Side-chain substitutions in an antibody Fv against a Geobacter DUF1737 protein

The target, a DUF1737 domain-containing protein from Geobacter, or possibly one domain of it: MYRTILCSTGNPDHGQYVAVSPSAVAKVKSIEDAVTACREYISEWDLGGGNWCGDAGKVFLSDKLVARIAYNGKVLQEQ

The starting antibody Fv: VH: QVQLQESGPGLVAPSQSLSITCTVSGFSLTSSVVNWVRQPPGKGLEWLGMILFNGGTSYNSALKSRLSISKDNSKSQVFLKMNSLHTDDTARYYCARLLLLWLDYWGQGTTLTVSS VL: DIVLTQSPASLSASVGETVTITCRASGNLGLRLAWYQQKQGKSPQLLVYYVSTLEDGVPSRFSGSGSGTQYSLKINSLQPEDFGSYYCQHMRNKIITFGGGTKLEIK

This is the structural model for those sequences.
């Protein structure tokens, strides 16, 4: 079972100084589902790339960071 | 712990207005989204609308002209107002918290009867 | 707006049987589907989310599946406490839609 972080960072270039979407942790069965969850969250809250930073898209398995989902959905492996 | 509790008038005459209050505890309205859902007797669930943490709202398109959702962050209260009541508006009214795309905590609901 | 059509509207089954409830959507839902259980006289409770992920405390005899426009909730080895109503739910563009519900009665 994977946990992925869904949150947003305010983008000062657009006058946003706090998060622009509610934060949550998604529990999903695969990294593929984590990618889908991230893309659906980005779409639902109209996030731009400048909103998708910090902890956004981090994926944990057994409390270990194993991947990060980029704004474009690419899986970035963690070591 | 997270709790939501609805309170309302119980009985209202047709053509009048409804006002129901949802009082929340265990979480902040400044970082949360709260929804209103109703259920007529013996029938299914009907979503009414939501209020976002920034105060923005979204409504059921069929009911939008009669609905208004507002909140008071400092009192931890969310308000549902519905105008021009009809007997078909008789239902149990719930407030519920949104987690991601789902309603993870619900109040116990309050019954509204619209009758002469 | 997405329309969710549940079937059957009601279902009777015996303890130990396997039952399947379906939810059909008017458009592609992706992972944006959940199931709720509502027991008589109680508030709904989240049961399954992201199509197939069980909420904490939900027995493993429940399973969700589906993709595109067709989704199912399956209950293996039906127990007396599974009696009640089941609803599918979707959210897109800050609009929430529920299916019409399925009432599950134990024979």
């Amino acid at each position: 079972m994977y946990r992925t972080i869904l949150c947003s960072t305010g983008n000062p270039d657009h006058g946003q100084y706090v998060a622009v979407s509610p934060s949550a942790v998604a529990k999903v069965k695969s990294i593929e589902d984590a990618v889908t969850a991230c893309r659906e969250y980005i779409s639902e809250w109209d996030l731009g790339g400048g909103n998708w930073c910090g902890d956004a898209g981090k994926v944990f398995l057994s409390d270990k960071l194993v991947a990060r989902i980029a704004y474009n959905g690419k899986v970035l492996q963690e070591q | 712990q997270v709790q939501l509790q609805e309170s309302g008038p119980g009985l209202v005459a047709p053509s009048q207005s409804l006002s129901i209050t949802c009082t929340v505890s265990g979480f902040s309205l400044t970082s949360s989204v709260v929804n209103w859902v109703r259920q007529p007797p013996g029938k299914g669930l009907e979503w009414l609308g939501m209020i976002l943490f920034n105060g923005g709202t979204s409504y059921n398109s069929a009911l939008k002209s009669r609905l208004s959702i507002s909140k008071d962050n400092s009192k931890s209260q969310v308000f549902l107002k519905m105008n021009s009541l009809h007997t078909d508006d008789t239902a149990r009214y719930y407030c519920a918290r949104l987690l991601l795309l789902w309603l993870d905590y619900w109040g116990q609901g309050t019954t509204l009867t619209v009758s002469s | 707006d997405i329309v969710l059509t549940q079937s059957p509207a009601s279902l009777s089954a015996s303890v130990g049987e396997t039952v399947t409830i379906t939810c059909r959507a008017s458009g592609n839902l992706g992972l944006r589907l959940a199931w709720y259980q509502q027991k008589q006289g109680k508030s709904p409770q989240l049961l399954v989310y992201y199509v197939s992920t069980l909420e904490d405390g939900v027995p493993s005899r429940f399973s969700g599946s589906g993709s595109g426009t067709q989704y199912s909730l399956k209950i293996n080895s039906l127990q007396p406490e599974d009696f009640g109503s089941y609803y599918c739910q979707h959210m897109r563009n800050k609009i929430i839609t529920f299916g019409g519900g399925t009432k599950l009665e134990i024979k």

The site centres on a helical face of the target, running from D33 to W45, with neighbouring strand and loop residues. The VH loops cover V20 to P22, L6, A24, A26, Y41, E44 and W45. The VL loops meet A26 to V28 and the acidic helix residues D33, E40 and E44. Antibody residues carry a VH or VL label and are numbered sequentially along each chain; unlabelled residues are the target's. All structures and outcomes here are model predictions, untested by experiment.

1. VL T53M is paired with VL K94G. The threonine, in CDR-L2, lies against K27 and hydrogen-bonds to its backbone, while the lysine, in CDR-L3, hydrogen-bonds to E44 and rests on W45. The modelled interaction gets weaker, and the starting design remains the running best. The methionine touches M1 and K27 through K29 but loses the hydrogen bond, and the glycine keeps only a backbone bond to E44. Either loss could outweigh the added packing.

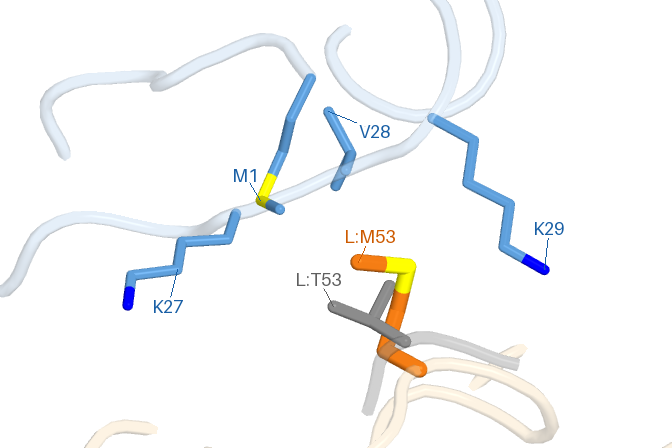
VL T53M beside M1, K27, V28 and K29, with the old side chain gray, the new one orange and target residues blue. Dashes in these pictures mark polar contacts in a single prediction; some don't hold up in repeat predictions, and the text doesn't count them.

2. VL R32I replaces a CDR-L1 arginine lying against E40, and VL T53F replaces the threonine bonded to K27. The pair is expected to reduce affinity sharply and is dropped. The model cannot place this variant reliably, so there are no contacts to interpret. Removing a positive charge beside an acidic helix and adding bulk near K27 are both plausible costs.

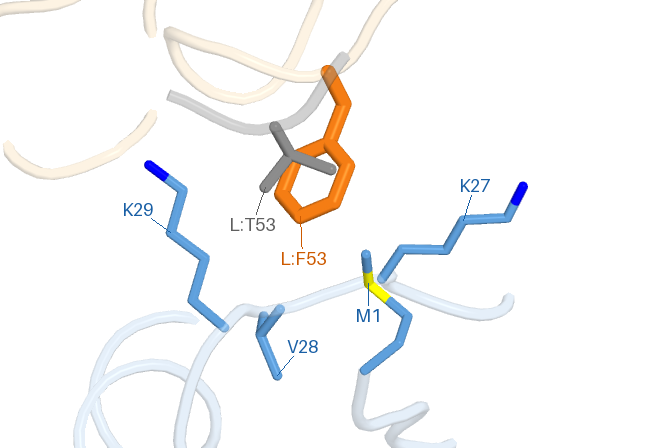
VL T53F with M1, K27, V28 and K29.

3. VL S52Y changes a CDR-L2 serine that only grazes K29, and VL I96V shortens a residue with no lasting target contact. The modelled interaction gets much stronger, making this the running best. The tyrosine lies against M1, V28 and K29 and hydrogen-bonds to D33 and the K29 backbone, while the valine stays clear of the target. A ring with a polar tip seems suited to this mixed surface, although this step cannot separate the substitutions.

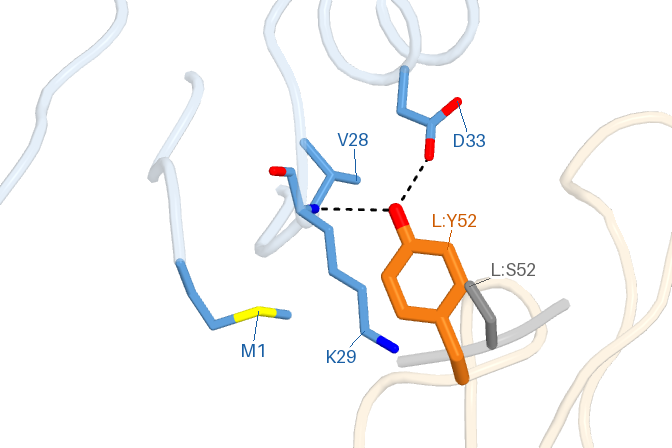
VL S52Y with M1, V28, K29 and D33.

4. VL Y52S removes that tyrosine's contacts with M1, V28, K29 and D33, while VL M91L changes a CDR-L3 residue resting on E44. The variant is far inferior by the score and is discarded. The leucine still meets E44, but the serine manages only a hydrogen bond to K29, which makes the missing ring the likelier cause.

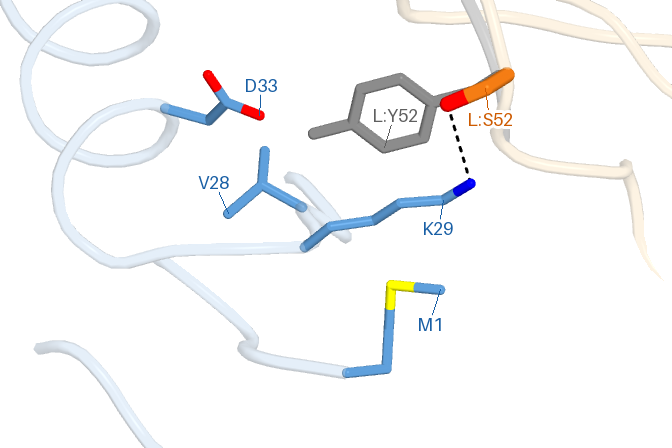
VL Y52S with M1, V28, K29 and D33.

5. VL Y52E alone puts an acid in place of the ring between M1, V28, K29 and D33. Predicted affinity falls steeply, so the tyrosine stays. The glutamate forms a salt bridge with K29 but gives up M1, V28 and D33. An exposed charge pair apparently cannot replace the tyrosine's packing and hydrogen bonds.

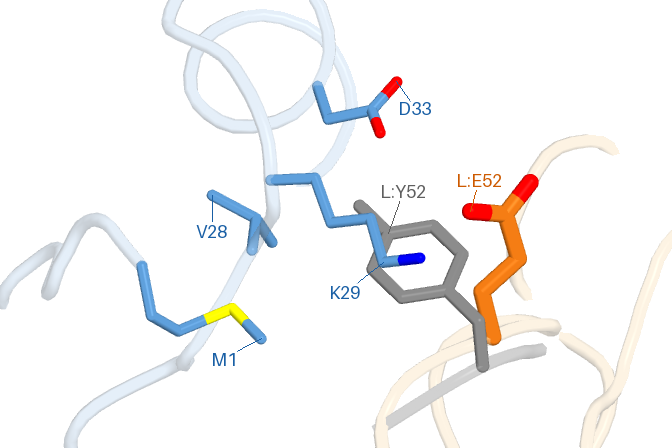
VL Y52E with M1, V28, K29 and D33.

6. VL Y52D tries a shorter acid at the same spot, together with VL K94V, which replaces the lysine on E44 and W45. The modelled interaction gets much weaker, and neither is kept. No dependable binding arrangement emerges. Aspartate could be too short to cover the patch and repelled by D33, but the valine may share the blame.

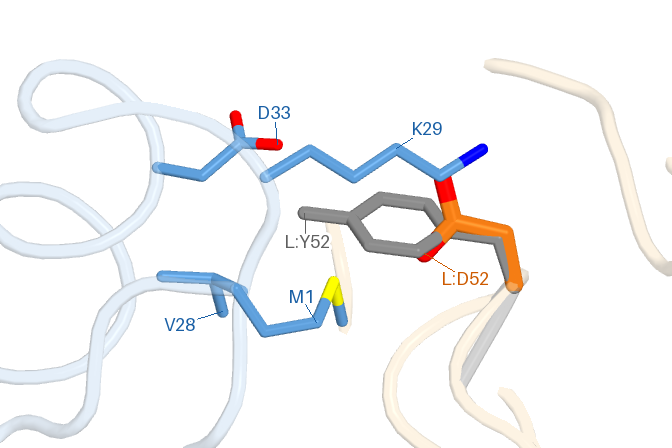
VL Y52D, laid onto the earlier design's pose, with M1, V28, K29 and D33.

7. VL L31H changes a CDR-L1 leucine that sits on D33, T36 and A37 and bonds to E40 through its backbone. It is expected to reduce affinity greatly and is set aside. The histidine keeps T36 and the E40 bond and hydrogen-bonds to D33, but leaves A37. Meanwhile VL Y52 loses M1 and V28, suggesting that the polar ring both fits the helix less well and unsettles its neighbour.

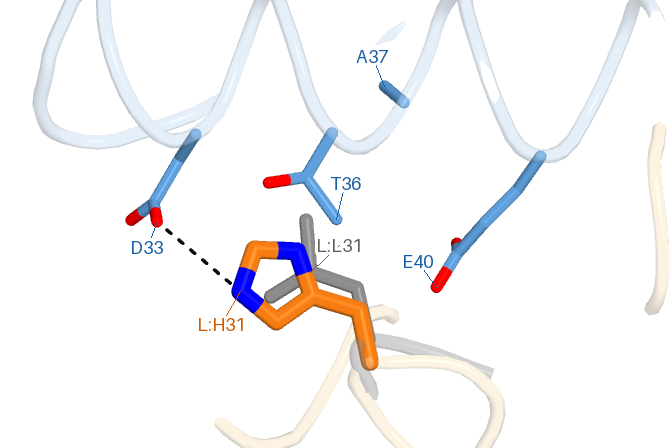
VL L31H with D33, T36, A37 and E40.

8. VH L103F alters a CDR-H3 residue with no persistent target contact, and VL Y49V alters a framework tyrosine that just brushes K27. Together they are expected to enhance affinity, and both join the running best. Neither new side chain holds a contact with the target, so the contacts do not explain the gain. An indirect effect on loop support is possible.

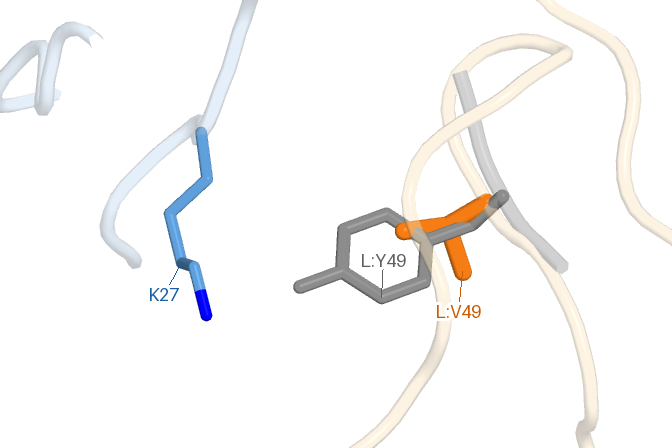
VL Y49V with K27.

9. VH F53A trims the CDR-H2 ring covering V20, S21 and P22. It comes with VL K94N, replacing a lysine that now pairs with D46 as well as meeting E44 and W45. The result is inferior by the score and is not carried forward. The alanine falls short of the loop, the asparagine retains only the backbone bond to E44, and VH L52 loses W45. Both shorter side chains shed contacts, so either may be responsible.

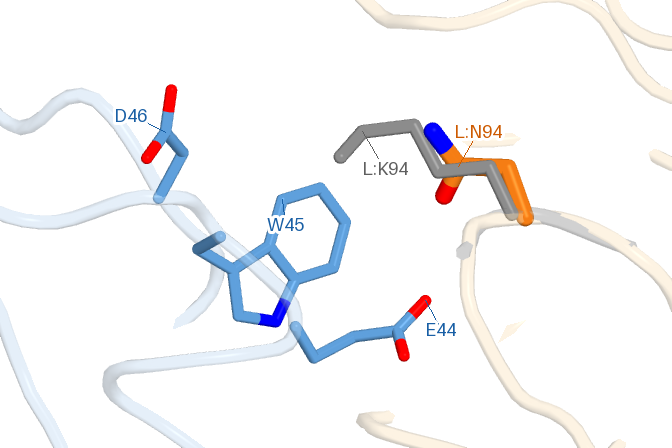
VL K94N with E44, W45 and D46.

10. VL Y52H swaps the tyrosine spanning M1, V28, K29 and D33 for a smaller aromatic ring. The modelled interaction weakens greatly, leaving the running best unchanged. Histidine touches only K29 and makes neither of the tyrosine's hydrogen bonds. Aromatic character alone seems insufficient without the reach and nonpolar surface to span the patch.

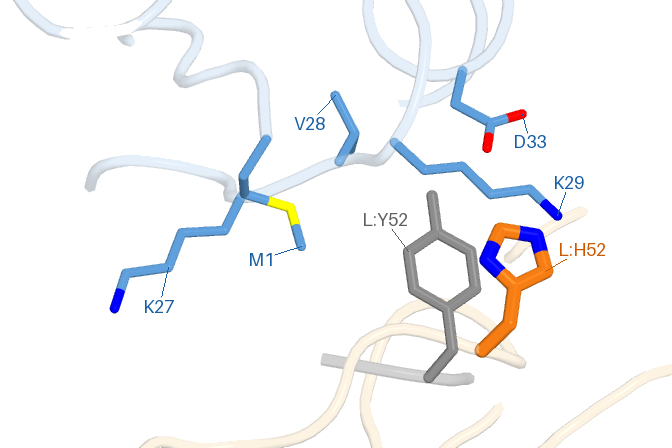
VL Y52H with M1, K27, V28, K29 and D33.

11. VH L101F enlarges a CDR-H3 leucine resting on E44, while VL Y52I replaces the tyrosine on M1, V28, K29 and D33. Predicted affinity is about level, and the pair is not adopted. The phenylalanine covers E40 as well as E44. The isoleucine keeps M1 and K29 but loses V28 and the hydrogen bonds. A gain at one position may be masking a loss at the other.

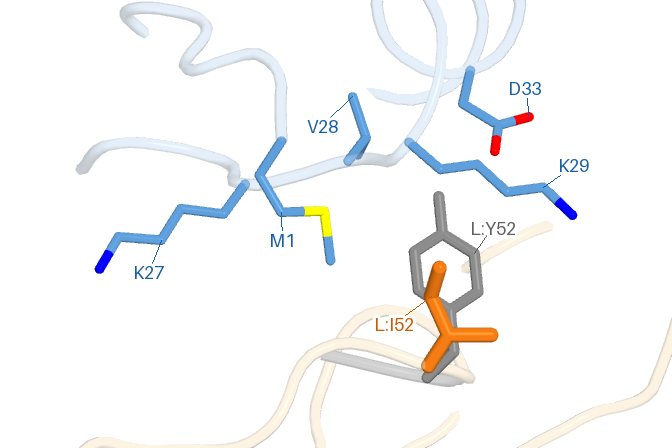
VL Y52I with M1, K27, V28, K29 and D33.

12. VL L29F enlarges a residue at the fringe of E40, and VL Y50F removes the hydroxyl from a CDR-L2 ring lying on A26 and A37. The modelled interaction gets weaker, so both are dropped. VL F29 remains peripheral, and VL F50 keeps A26 but loses A37. The hydroxyl may help seat the ring, or the extra bulk may disturb CDR-L1, where VL R32 shifts its salt bridge from E40 to E44.

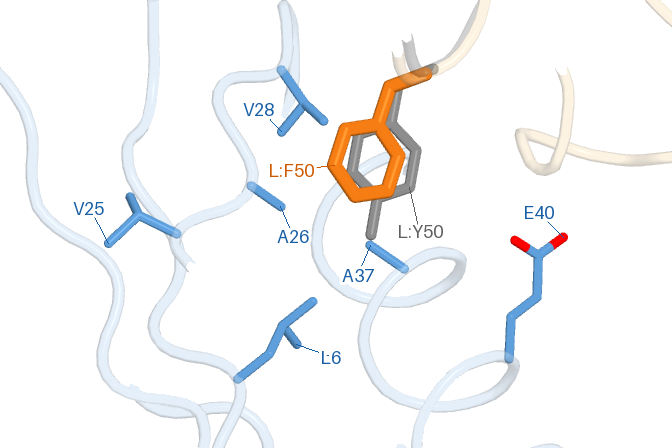
VL Y50F with L6, V25, A26, V28, A37 and E40.

13. VL Y52R brings a long, positive side chain to the tyrosine's place among M1, V28, K29 and D33. A large loss of affinity is predicted, and the tyrosine is retained. Arginine forms a salt bridge with D33 but abandons M1, V28 and K29. As with glutamate, pairing with a nearby charge seems a poor trade for covering the patch.

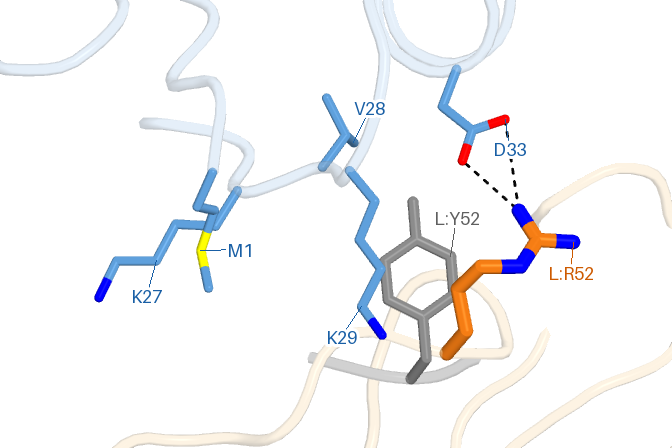
VL Y52R with M1, K27, V28, K29 and D33.

14. VH L101F is now made alone, replacing the leucine on E44. It is superior by the score and becomes the running best. The ring spreads over E40 and E44, probably covering their aliphatic stems more fully. VL R32 and VL K94 move their salt bridges to E44 from E40 and D46, respectively. The comparison also implies that VL Y52I cancelled this gain in step 11.

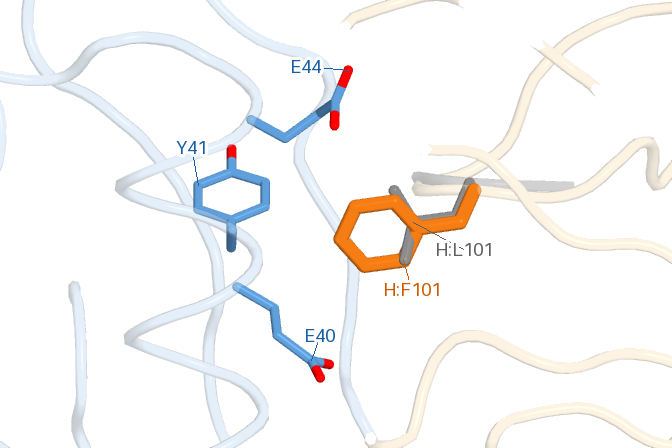
VH L101F with E40, Y41 and E44.

15. VH F53L replaces the ring on V20, S21 and P22, and VL G30S adds a side chain where glycine hardly reaches E40. The modelled interaction is essentially unchanged, and the running best stands. The leucine holds S21 and P22 but loses V20. The serine meets E40, while VL L31 loses its backbone bond there. These small gains and losses may offset one another.

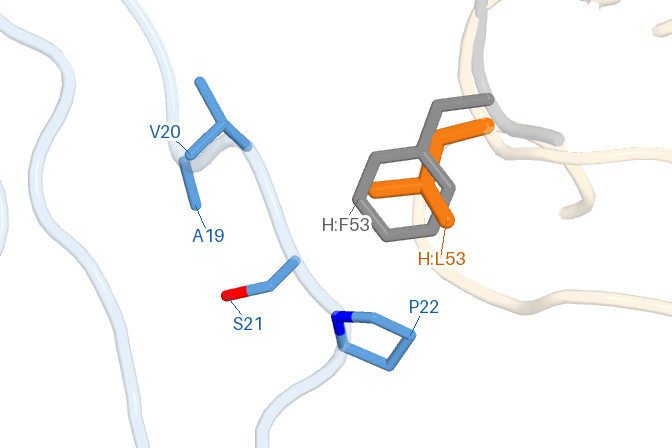
VH F53L with A19, V20, S21 and P22.

The best design overall comes from step 14 and carries VH L101F and L103F with VL Y49V, S52Y and I96V. It is far superior to the start by the score, and its interface is predicted with confidence.

Its sequence: VH: QVQLQESGPGLVAPSQSLSITCTVSGFSLTSSVVNWVRQPPGKGLEWLGMILFNGGTSYNSALKSRLSISKDNSKSQVFLKMNSLHTDDTARYYCARLLLFWFDYWGQGTTLTVSS VL: DIVLTQSPASLSASVGETVTITCRASGNLGLRLAWYQQKQGKSPQLLVVYVYTLEDGVPSRFSGSGSGTQYSLKINSLQPEDFGSYYCQHMRNKIVTFGGGTKLEIK

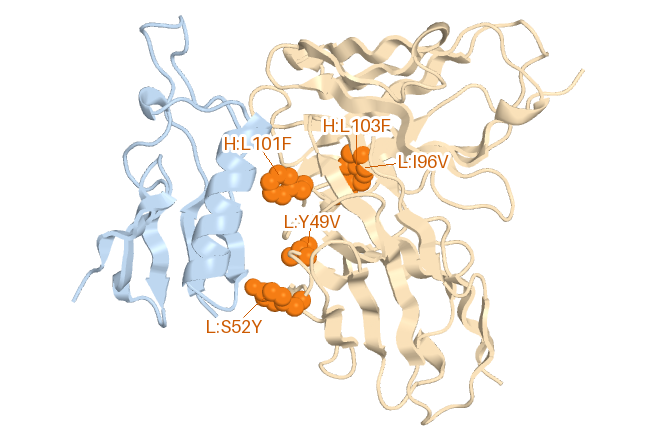
The final complex, with the target pale blue, the antibody pale orange and side chains that differ from the start shown as orange spheres.

Against this target, the predictions most clearly favor tyrosine at VL 52, covering M1, V28 and K29 while hydrogen-bonding to D33 and the K29 backbone. Along the helix, they prefer leucine to histidine at VL 31 and phenylalanine to leucine at VH 101, over E40 and E44. Nonpolar VH L52, F53, L98, L99 and L100 cover the surface formed by W45, V20 to P22, A24, L6 and Y41.

On evidence from paired substitutions only, the predictions also favor keeping basic VL R32 and K94 near E44, VL T53 bonded to the K27 backbone, VL Y50 on A26 and A37, and a sizeable hydrophobic residue at VH 53. They argue against small or charged residues, or histidine, at VL 52, where even a new salt bridge does not make up for the tyrosine's fit.